# Mutating a nanobody against a Bet v I family protein

The target was a Bet v I/Major latex protein domain-containing protein from the flowering plant group Pentapetalae. Its binding site combined helices, strands and loops, with hydrophobic patches among charged residues.

Target sequence: MAAVTFTEEFSSPIPAPRMFKALILEGDNLIPKIMPQAIKNIEIIQGDGGPGSIRQMNFAEGQLIQLKHLKHRIDVLDKEKMTYSYTMIEGSDLTDKLESISYEIKFETTPEGGCKGTNVSKYYPKPGVTINEEEIKAGKEKAMAVFKAVEAYLLANPKAYA

Starting nanobody: QGQLVESGGGLVQPGGSLRLSCADAGDLFSLSTTAWYRQAPGKERELVARINSDGSTNYADFVKGRFTISRDNAKSTLYLQMNSLKPEDTAMYYCARAIVIDFPVIYWGQGTRVTVSA

Predicted starting complex, target first:
Amino acid sequence: MAAVTFTEEFSSPIPAPRMFKALILEGDNLIPKIMPQAIKNIEIIQGDGGPGSIRQMNFAEGQLIQLKHLKHRIDVLDKEKMTYSYTMIEGSDLTDKLESISYEIKFETTPEGGCKGTNVSKYYPKPGVTINEEEIKAGKEKAMAVFKAVEAYLLANPKAYA
Amino acid sequence: QGQLVESGGGLVQPGGSLRLSCADAGDLFSLSTTAWYRQAPGKERELVARINSDGSTNYADFVKGRFTISRDNAKSTLYLQMNSLKPEDTAMYYCARAIVIDFPVIYWGQGTRVTVSA
């Protein structure tokens, strides 16, 4: 079944291994610390944190957000290639319209010593369902705040995750 | 852009009524959870009422049937009908919108002032 595919690019002066370590390898501890208004905590509820694991992101307590958590299945975690992929299995407001959402994040070192990040996401509609691509695109642009928050933290804390 | 703009606040006597409106210029209104919050001077912001995308609602205990939240998806507008207003309802009232596509995102308005005094 054809997916609706989005590609987002991000660049930063932060070296790629450091960004990958902070956002991906240590993100479950870091993200709740730097975005406590959105995320209460992140936990591995099945598996050891590698491929096949189920990762649960618990939202901050707030009477506004109807959903309580997201669940992801980790598909690929490759430290050498700095590639991380996962599948949304529960918790999006689009759940009634979608079979699944998959993500692939990759970091590359730039010639200047920073990083280039790419996030490829694929939205698989349920049979007979049409989704509004502009609505998803607008929401995704705002959801990129996590990259910016991690970058800001690393810039303010030069020794963190070095 | 997704800006939230509140209106309808003002000065009203105890026992009076006001209707607050919150216009949302964004595209995701119908999929979002929307709510009214308030903040009185020297106090923390607190939930007044919430209406989910499926139309279900929740009210803070202090509302006690005096306020009604509603929304119009065609106009992307959230409402709060406030009846039997009391001096303790004096506060800045904010609308808020949340959605989870890939990550939870909450948007806030700038607020509209409600003053209840004789």
């Amino acid at each position: 079944m054809a997916a609706v595919t989005f590609t987002e690019e991000f660049s930063s002066p932060i070296p790629a291994p450091r960004m990958f370590k902070a956002l991906i390898l240590e993100g479950d501890n870091l993200i709740p610390k730097i975005m406590p208004q959105a995320i209460k905590n992140i936990e591995i509820i099945q598996g050891d944190g590698g491929p096949g694991s189920i990762r649960q992101m618990n939202f901050a307590e707030g009477q506004l957000i109807q959903l309580k958590h997201l669940k992801h299945r980790i598909d690929v975690l490759d430290k050498e290639k700095m590639t991380y992929s996962y599948t949304m299995i529960e918790g999006s407001d689009l759940t009634d319209k979608l079979e699944s959402i998959s993500y692939e994040i990759k970091f590359e070192t730039t010639p200047e010593g920073g990083c280039k990040g790419t996030n490829v996401s694929k939205y698989y509609p349920k049979p007979g369902v049409t989704i509004n691509e502009e609505e998803i695109k607008a929401g995704k642009e705002k959801a990129m705040a996590v990259f910016k928050a991690v970058e800001a933290y690393l810039l303010a804390n030069p020794k963190a995750y070095a | 852009q997704g800006q939230l703009v509140e209106s309808g606040g003002g000065l009203v006597q105890p026992g009076g009524s006001l209707r607050l409106s919150c216009a949302d210029a964004g595209d995701l209104f119908s999929l979002s959870t929307t709510a009214w919050y308030r903040q009185a001077p020297g106090k923390e912001r607190e939930l007044v009422a919430r209406i989910n995308s499926d139309g279900s609602t929740n009210y803070a205990d202090f509302v006690k049937g005096r306020f009604t939240i509603s929304r119009d998806n065609a106009k992307s507008t959230l409402y709060l009908q406030m009846n039997s207003l009391k001096p303790e309802d004096t506060a800045m009232y904010y609308c808020a919108r949340a959605i989870v596509i890939d990550f939870p995102v909450i948007y806030w308005g700038q607020g509209t002032r409600v003053t209840v005094s004789a």

Numbering ran sequentially along each chain, not by an antibody scheme. The binder's third complementarity-determining region (CDR3) supplied most of the starting interface, while CDR1, CDR2 and the framework also met the target loop around Leu64.

All structures and binding changes came from a model's predictions of each variant's interface, not from measurements. Each trial mutated the incumbent, the best binder so far, and was compared with it.

## 1. Position 102

Mutating aspartate 102 to methionine in CDR3 was predicted to diminish binding. The aspartate had hydrogen-bonded to target Tyr103 and Tyr123 and formed a salt bridge with target Lys140. The variant could not be placed reliably, plausibly because uncharged methionine cannot reproduce that polar anchor.

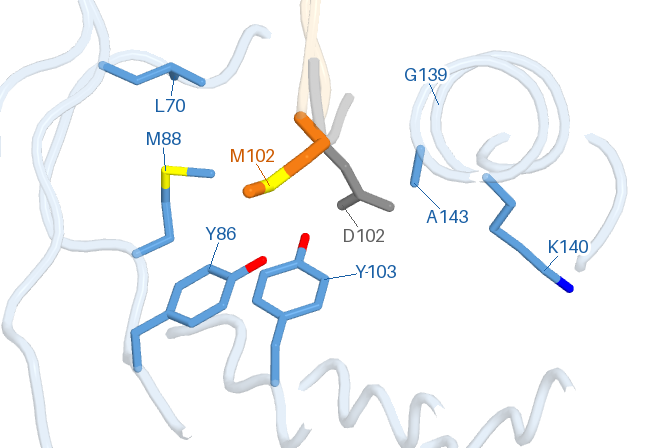
Aspartate 102 (gray) to methionine (orange), with target residues including Tyr103 and Lys140 in blue. The close-ups each come from a single predicted structure, whose polar contacts are dashed; the text goes by what most predictions agree on, which may be fewer bonds.

## 2. Position 103

Changing phenylalanine 103 to isoleucine in CDR3 left the ranking about the same. The ring had rested against target Met35, Ala38, Ile39, Met57 and Val146, whereas isoleucine touched Ala143 instead. Binder Arg50 also lost its hydrogen bond to the target Gln63 backbone. The broad aromatic contact seemed dispensable, but the incumbent stayed.

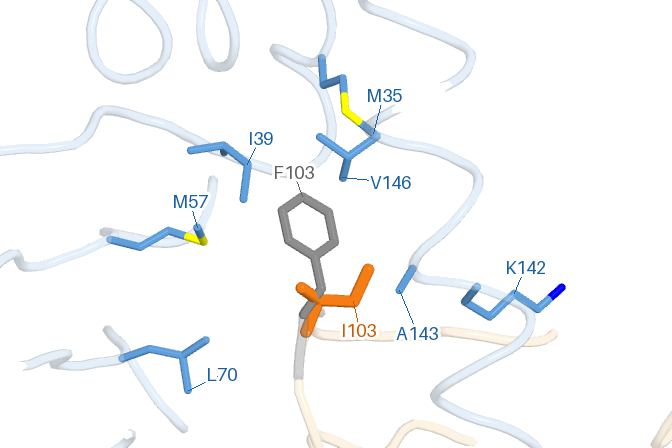
Phenylalanine 103 to isoleucine, with target Met35, Ile39, Met57, Ala143 and Val146.

## 3. Position 35

Alanine 35 to threonine in CDR1 made little difference to predicted binding. Threonine settled against target Leu64, which alanine had only grazed. Losses elsewhere may have offset this: binder Arg50 left Leu64, and binder Val100 lost its contacts with target Leu67 and Ser92.

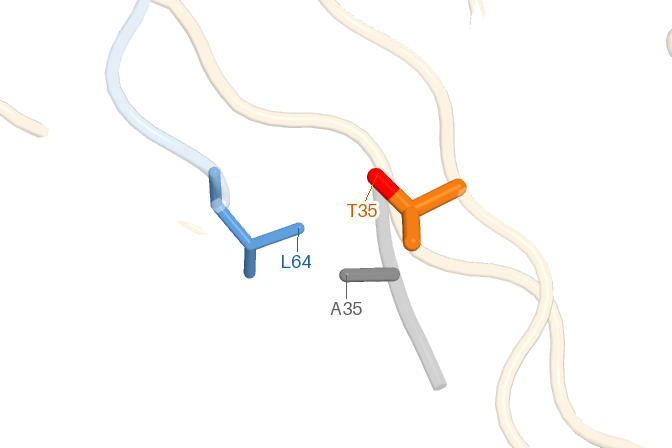
Alanine 35 to threonine, with target Leu64.

## 4. Positions 50 and 101

Arginine 50 to phenylalanine in CDR2, combined with isoleucine 101 to tyrosine in CDR3, ranked about level with the incumbent. Phenylalanine met target Leu67 in place of Gln63 and Leu64, giving up arginine's hydrogen bond. Tyrosine kept target Leu94, exchanged Tyr123 for Glu135 and Ile136, and hydrogen-bonded through its backbone to Ser92. The individual effects could not be separated, and neither mutation was kept.

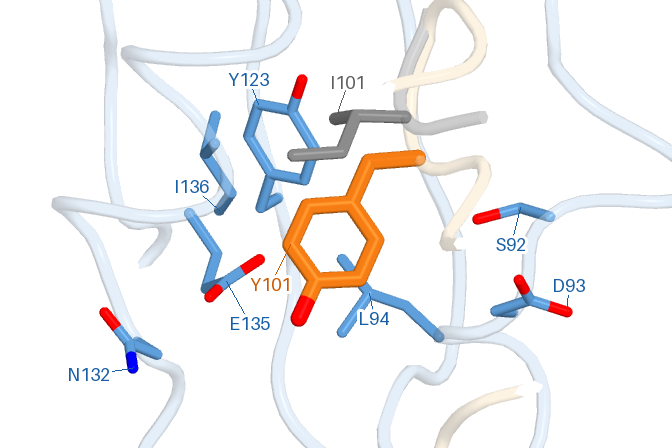
Isoleucine 101 to tyrosine, with target Ser92, Leu94, Tyr123, Glu135 and Ile136.

## 5. Position 103

With phenylalanine 103 changed to histidine, the nanobody was about as likely to bind, by the model. The smaller, more polar ring only brushed target Leu70, Gly139, Lys142 and Ala143. As with isoleucine, this suggested that tight packing here contributed little. The starting design remained the incumbent.

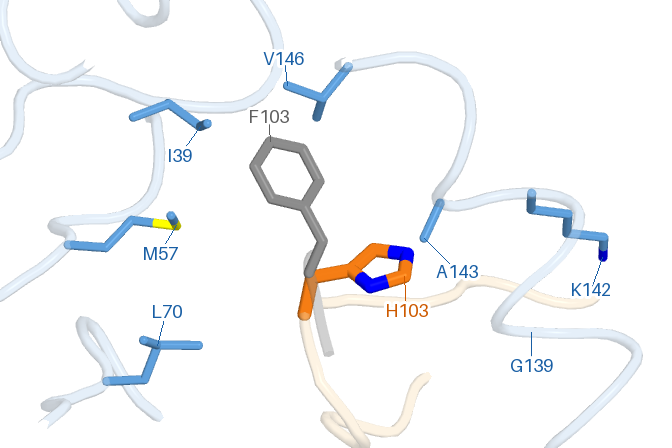
Phenylalanine 103 to histidine, with target Leu70, Gly139, Lys142 and Ala143.

## 6. Positions 33 and 52

Threonine 33 to aspartate in CDR1 and asparagine 52 to serine in CDR2 were together predicted to boost binding, and both were carried forward. Threonine had lain against target Leu64 and asparagine against Gln66. Aspartate only skimmed target Ile65 and Gln66, and serine had no consistent partner.

Elsewhere, binder Ile101 and Asp102 gained packing against target Ile136 and Tyr123, respectively, while hydrogen bonds to target Gln63 and Ser92 were lost. These contacts did not clearly explain the gain, and neither mutation could be credited alone.

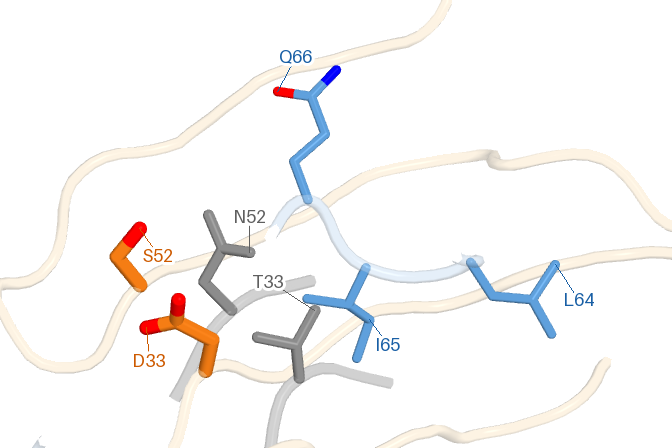
Threonine 33 to aspartate and asparagine 52 to serine, with target Leu64, Ile65 and Gln66.

## 7. Position 107

Tyrosine 107 to arginine in CDR3 left the predicted stability of the complex essentially unchanged and was not kept. A salt bridge to target Glu135 replaced packing against Ala138, and binder Val105 lost contact with target Lys142. Binder Arg97 already paired with Glu135, so another positive charge may have added little.

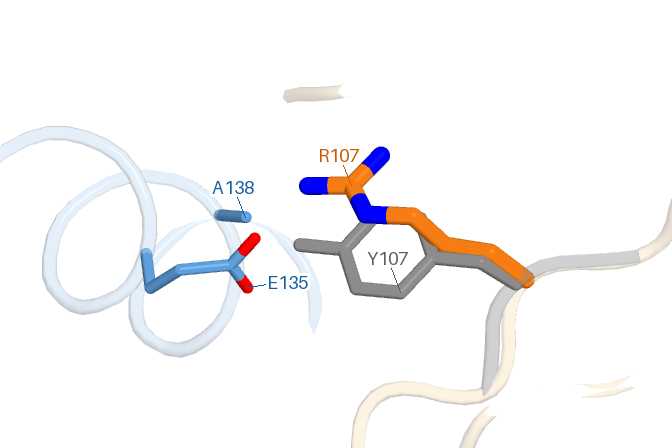
Tyrosine 107 to arginine, with target Glu135 and Ala138.

## 8. Position 101

Isoleucine 101 to tyrosine, this time alone, ranked worse. Tyrosine preserved isoleucine's contacts with target Ser92, Leu94, Glu135 and Ile136, adding Gly139 and a hydrogen bond to Glu135. However, binder Asp102 lost its packing against target Tyr123. The bulky ring may have disturbed its neighbor, although the neutral result in trial 4 suggested that any cost depended on the surrounding sequence.

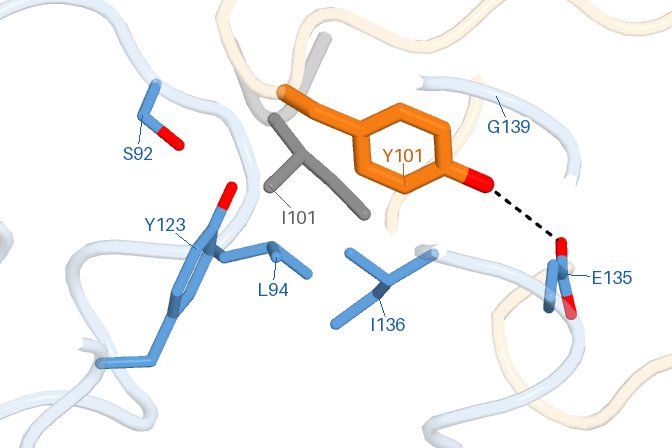
Isoleucine 101 to tyrosine, with target Leu94, Tyr123, Glu135, Ile136 and Gly139.

## 9. Position 104

Proline 104 to glutamate in CDR3 was predicted to destabilize the complex severely. Proline had sat against target Phe59, and the variant had no dependable binding geometry. Glutamate probably both loosened the loop and brought a charge to a nonpolar contact.

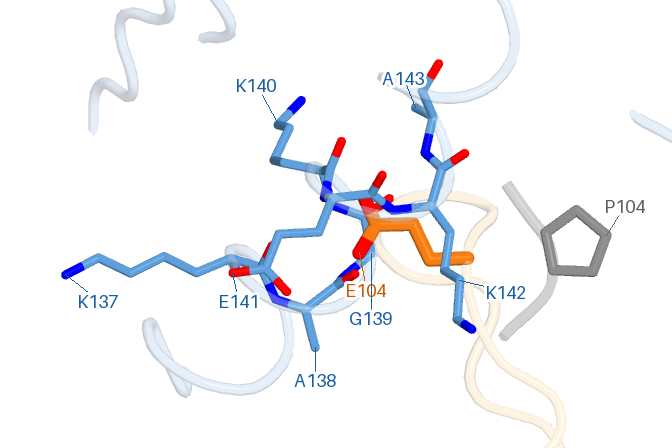
Proline 104 to glutamate, overlaid on the earlier design's pose, with target residues Lys137 through Ala143.

## 10. Positions 28 and 97

Leucine 28 to phenylalanine in CDR1, with arginine 97 to lysine in CDR3, made binding less likely, by the model. Leucine had touched target Asn132 and Glu135, but phenylalanine kept only Glu135. Lysine preserved the salt bridge to Glu135, and binder Asp33 gained a hydrogen bond to the target Gln66 backbone. A poorer fit at position 28 was plausible, but the trial did not isolate it.

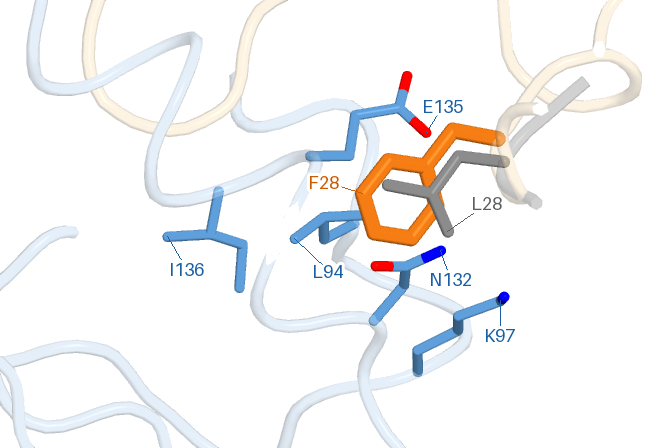
Leucine 28 to phenylalanine, with target Leu94, Lys97, Asn132, Glu135 and Ile136.

## 11. Position 28

Leucine 28 to isoleucine was predicted to diminish binding. Like phenylalanine, isoleucine retained target Glu135 and lost Asn132. Because it matches leucine in size but branches closer to the backbone, side-chain shape appeared to matter here.

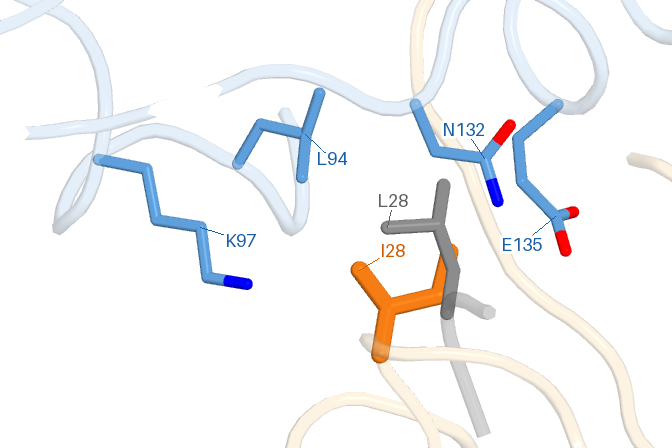
Leucine 28 to isoleucine, with target Leu94, Lys97, Asn132 and Glu135.

## 12. Position 100

Changing valine 100 to lysine in CDR3 gave a worse ranking. Lysine maintained valine's packing against target Leu70 and its backbone hydrogen bonds to Asp93. It also reached target Phe59 and hydrogen-bonded to the Gly91 backbone, while binder Val105 lost target Lys142. The cost of placing a charge among hydrophobic residues may have outweighed the added contacts.

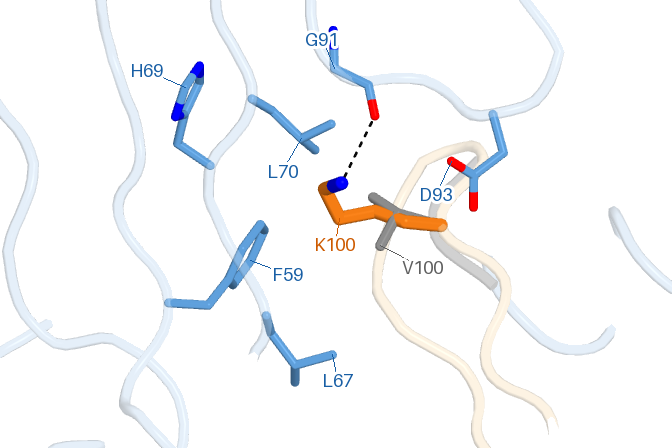
Valine 100 to lysine, with target Phe59, Leu70, Gly91 and Asp93.

## 13. Positions 100 and 103

Valine 100 to leucine plus phenylalanine 103 to proline left the nanobody far less likely to bind, by the model. In the incumbent, valine had engaged target Leu70 and Asp93, and phenylalanine had met Ile39, Lys142 and Val146. No convincing complex emerged for the variant. Since position 103 had tolerated isoleucine and histidine, proline's backbone restriction was a possible cause, though leucine could also have been responsible.

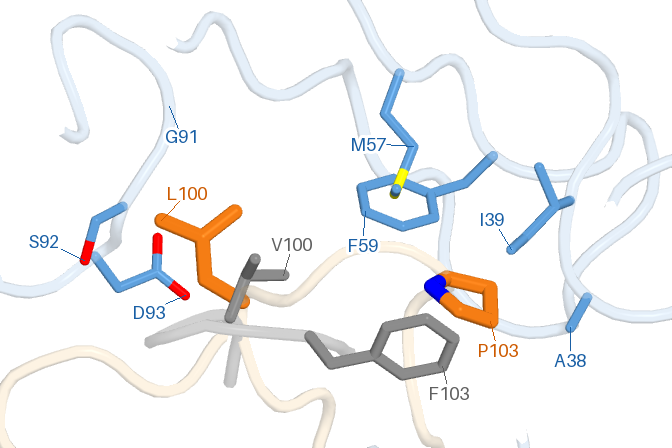
Valine 100 to leucine and phenylalanine 103 to proline, overlaid on the earlier design's pose, with target Ile39, Phe59 and Asp93.

## 14. Position 99

Isoleucine 99 to glycine in CDR3 ranked far worse. Isoleucine had leaned on target Asp93, and the variant's placement was uncertain. That modest contact hardly explained so large a drop, so glycine's flexibility may have unsettled the loop that presented binder Val100 and Asp102.

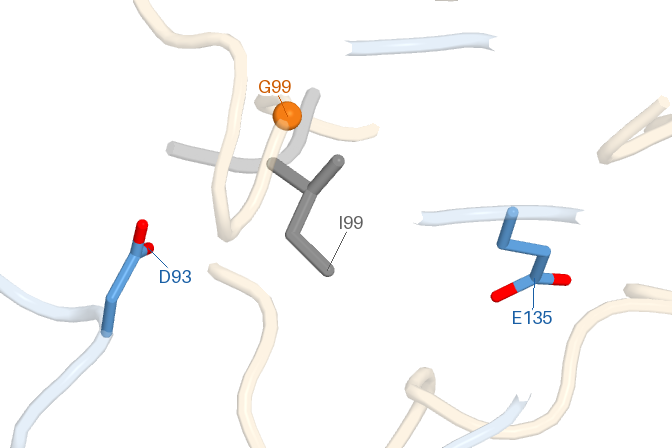
Isoleucine 99 to glycine, with target Asp93 and Glu135.

## 15. Positions 30 and 54

Serine 30 to arginine in CDR1 and aspartate 54 to glycine in CDR2 were jointly predicted to destabilize the complex. Neither original residue had a lasting target contact, nor did the glycine. Arginine came close to target Lys97, suggesting repulsion between positive charges, although an effect of glycine on CDR2 could not be excluded. The trial 6 design remained the incumbent.

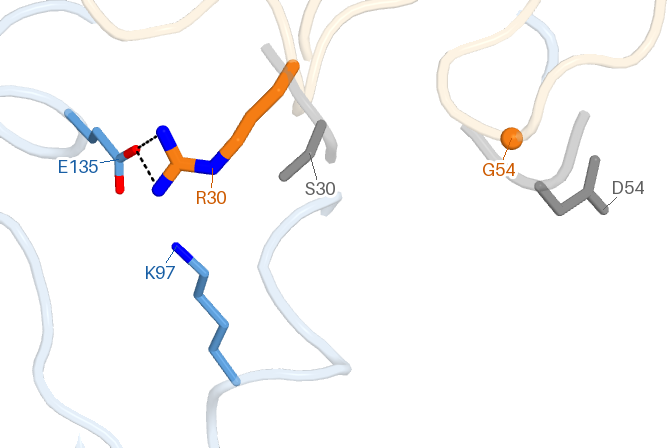
Serine 30 to arginine and aspartate 54 to glycine, with target Lys97 and Glu135.

## 16. Position 31

Leucine 31 to arginine in CDR1 was predicted to boost binding and was carried forward. Leucine had rested on target Lys97, whereas arginine lay against Asp93 and formed a salt bridge with Asp96. Matching this acidic patch probably accounted for the gain.

Binder Leu28 also picked up target Lys97, framework Leu47 met target Gln63, and binder Arg50 hydrogen-bonded to the target Leu64 backbone. Binder Ile99 and Asp102 lost their packing against target Asp93 and Tyr123, respectively, suggesting that neither contact was essential.

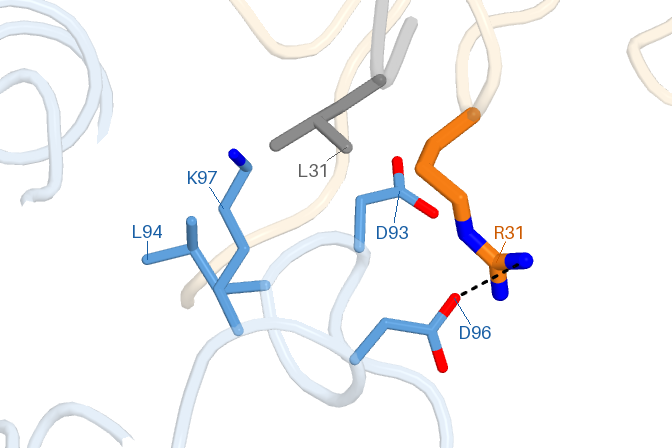
Leucine 31 to arginine, with target Asp93, Leu94, Asp96 and Lys97.

## 17. Positions 33 and 97

Aspartate 33 to glutamate with arginine 97 to lysine ranked about the same, and neither was kept. In the incumbent, these residues formed salt bridges with target Lys68 and Glu135, respectively, and the replacements preserved them. The longer glutamate also packed against target Leu64 and Lys68, while binder Arg50 lost its hydrogen bond to Leu64 and its contact with target Gln66. Conserving the charges seemed sufficient for this pair.

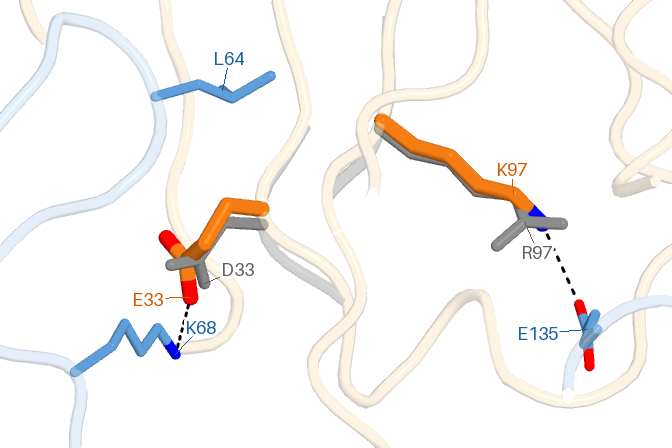
Aspartate 33 to glutamate and arginine 97 to lysine, with target Leu64, Lys68 and Glu135.

## The resulting design

The best design came from trial 16 and combined leucine 31 to arginine, threonine 33 to aspartate and asparagine 52 to serine. It ranked far better than the starting nanobody, and its interface was predicted with confidence.

Final sequence: QGQLVESGGGLVQPGGSLRLSCADAGDLFSRSDTAWYRQAPGKERELVARISSDGSTNYADFVKGRFTISRDNAKSTLYLQMNSLKPEDTAMYYCARAIVIDFPVIYWGQGTRVTVSA

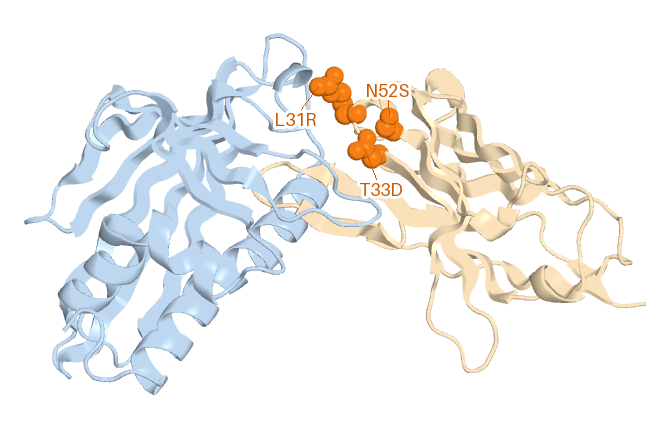
The whole final complex, with the target in pale blue, the binder in pale orange and side chains that differ from the start as orange spheres.

## What the target wanted from a binder

The predictions favored an interface built on binder residues 99 to 104. Its apparent anchor was the carboxylate of Asp102, facing target Tyr103, Tyr123 and Lys140. Around it, they favored branched aliphatic side chains at 99, 100 and 101, backbone hydrogen bonds to target Ser92 and Asp93, and proline at 104 against target Phe59. Binder position 103 was more permissive, accepting isoleucine or histidine.

Outside this core, the preferred design kept leucine at 28 and matched the target's charges: positive at 31 for target Asp96, negative at 33 for target Lys68, and positive at 97 for target Glu135. Of these charges, only the one at 31 was tested alone.

The predictions argued most strongly against glycine at 99, glutamate at 104, and leucine at 100 combined with proline at 103. They also disfavored methionine at 102, lysine at 100, isoleucine at 28, tyrosine alone at 101 and, less certainly, a positive charge at 30 beside target Lys97. Added contacts were a poor guide to predicted binding, which appeared to depend more on preserving CDR3's shape and complementing local charge.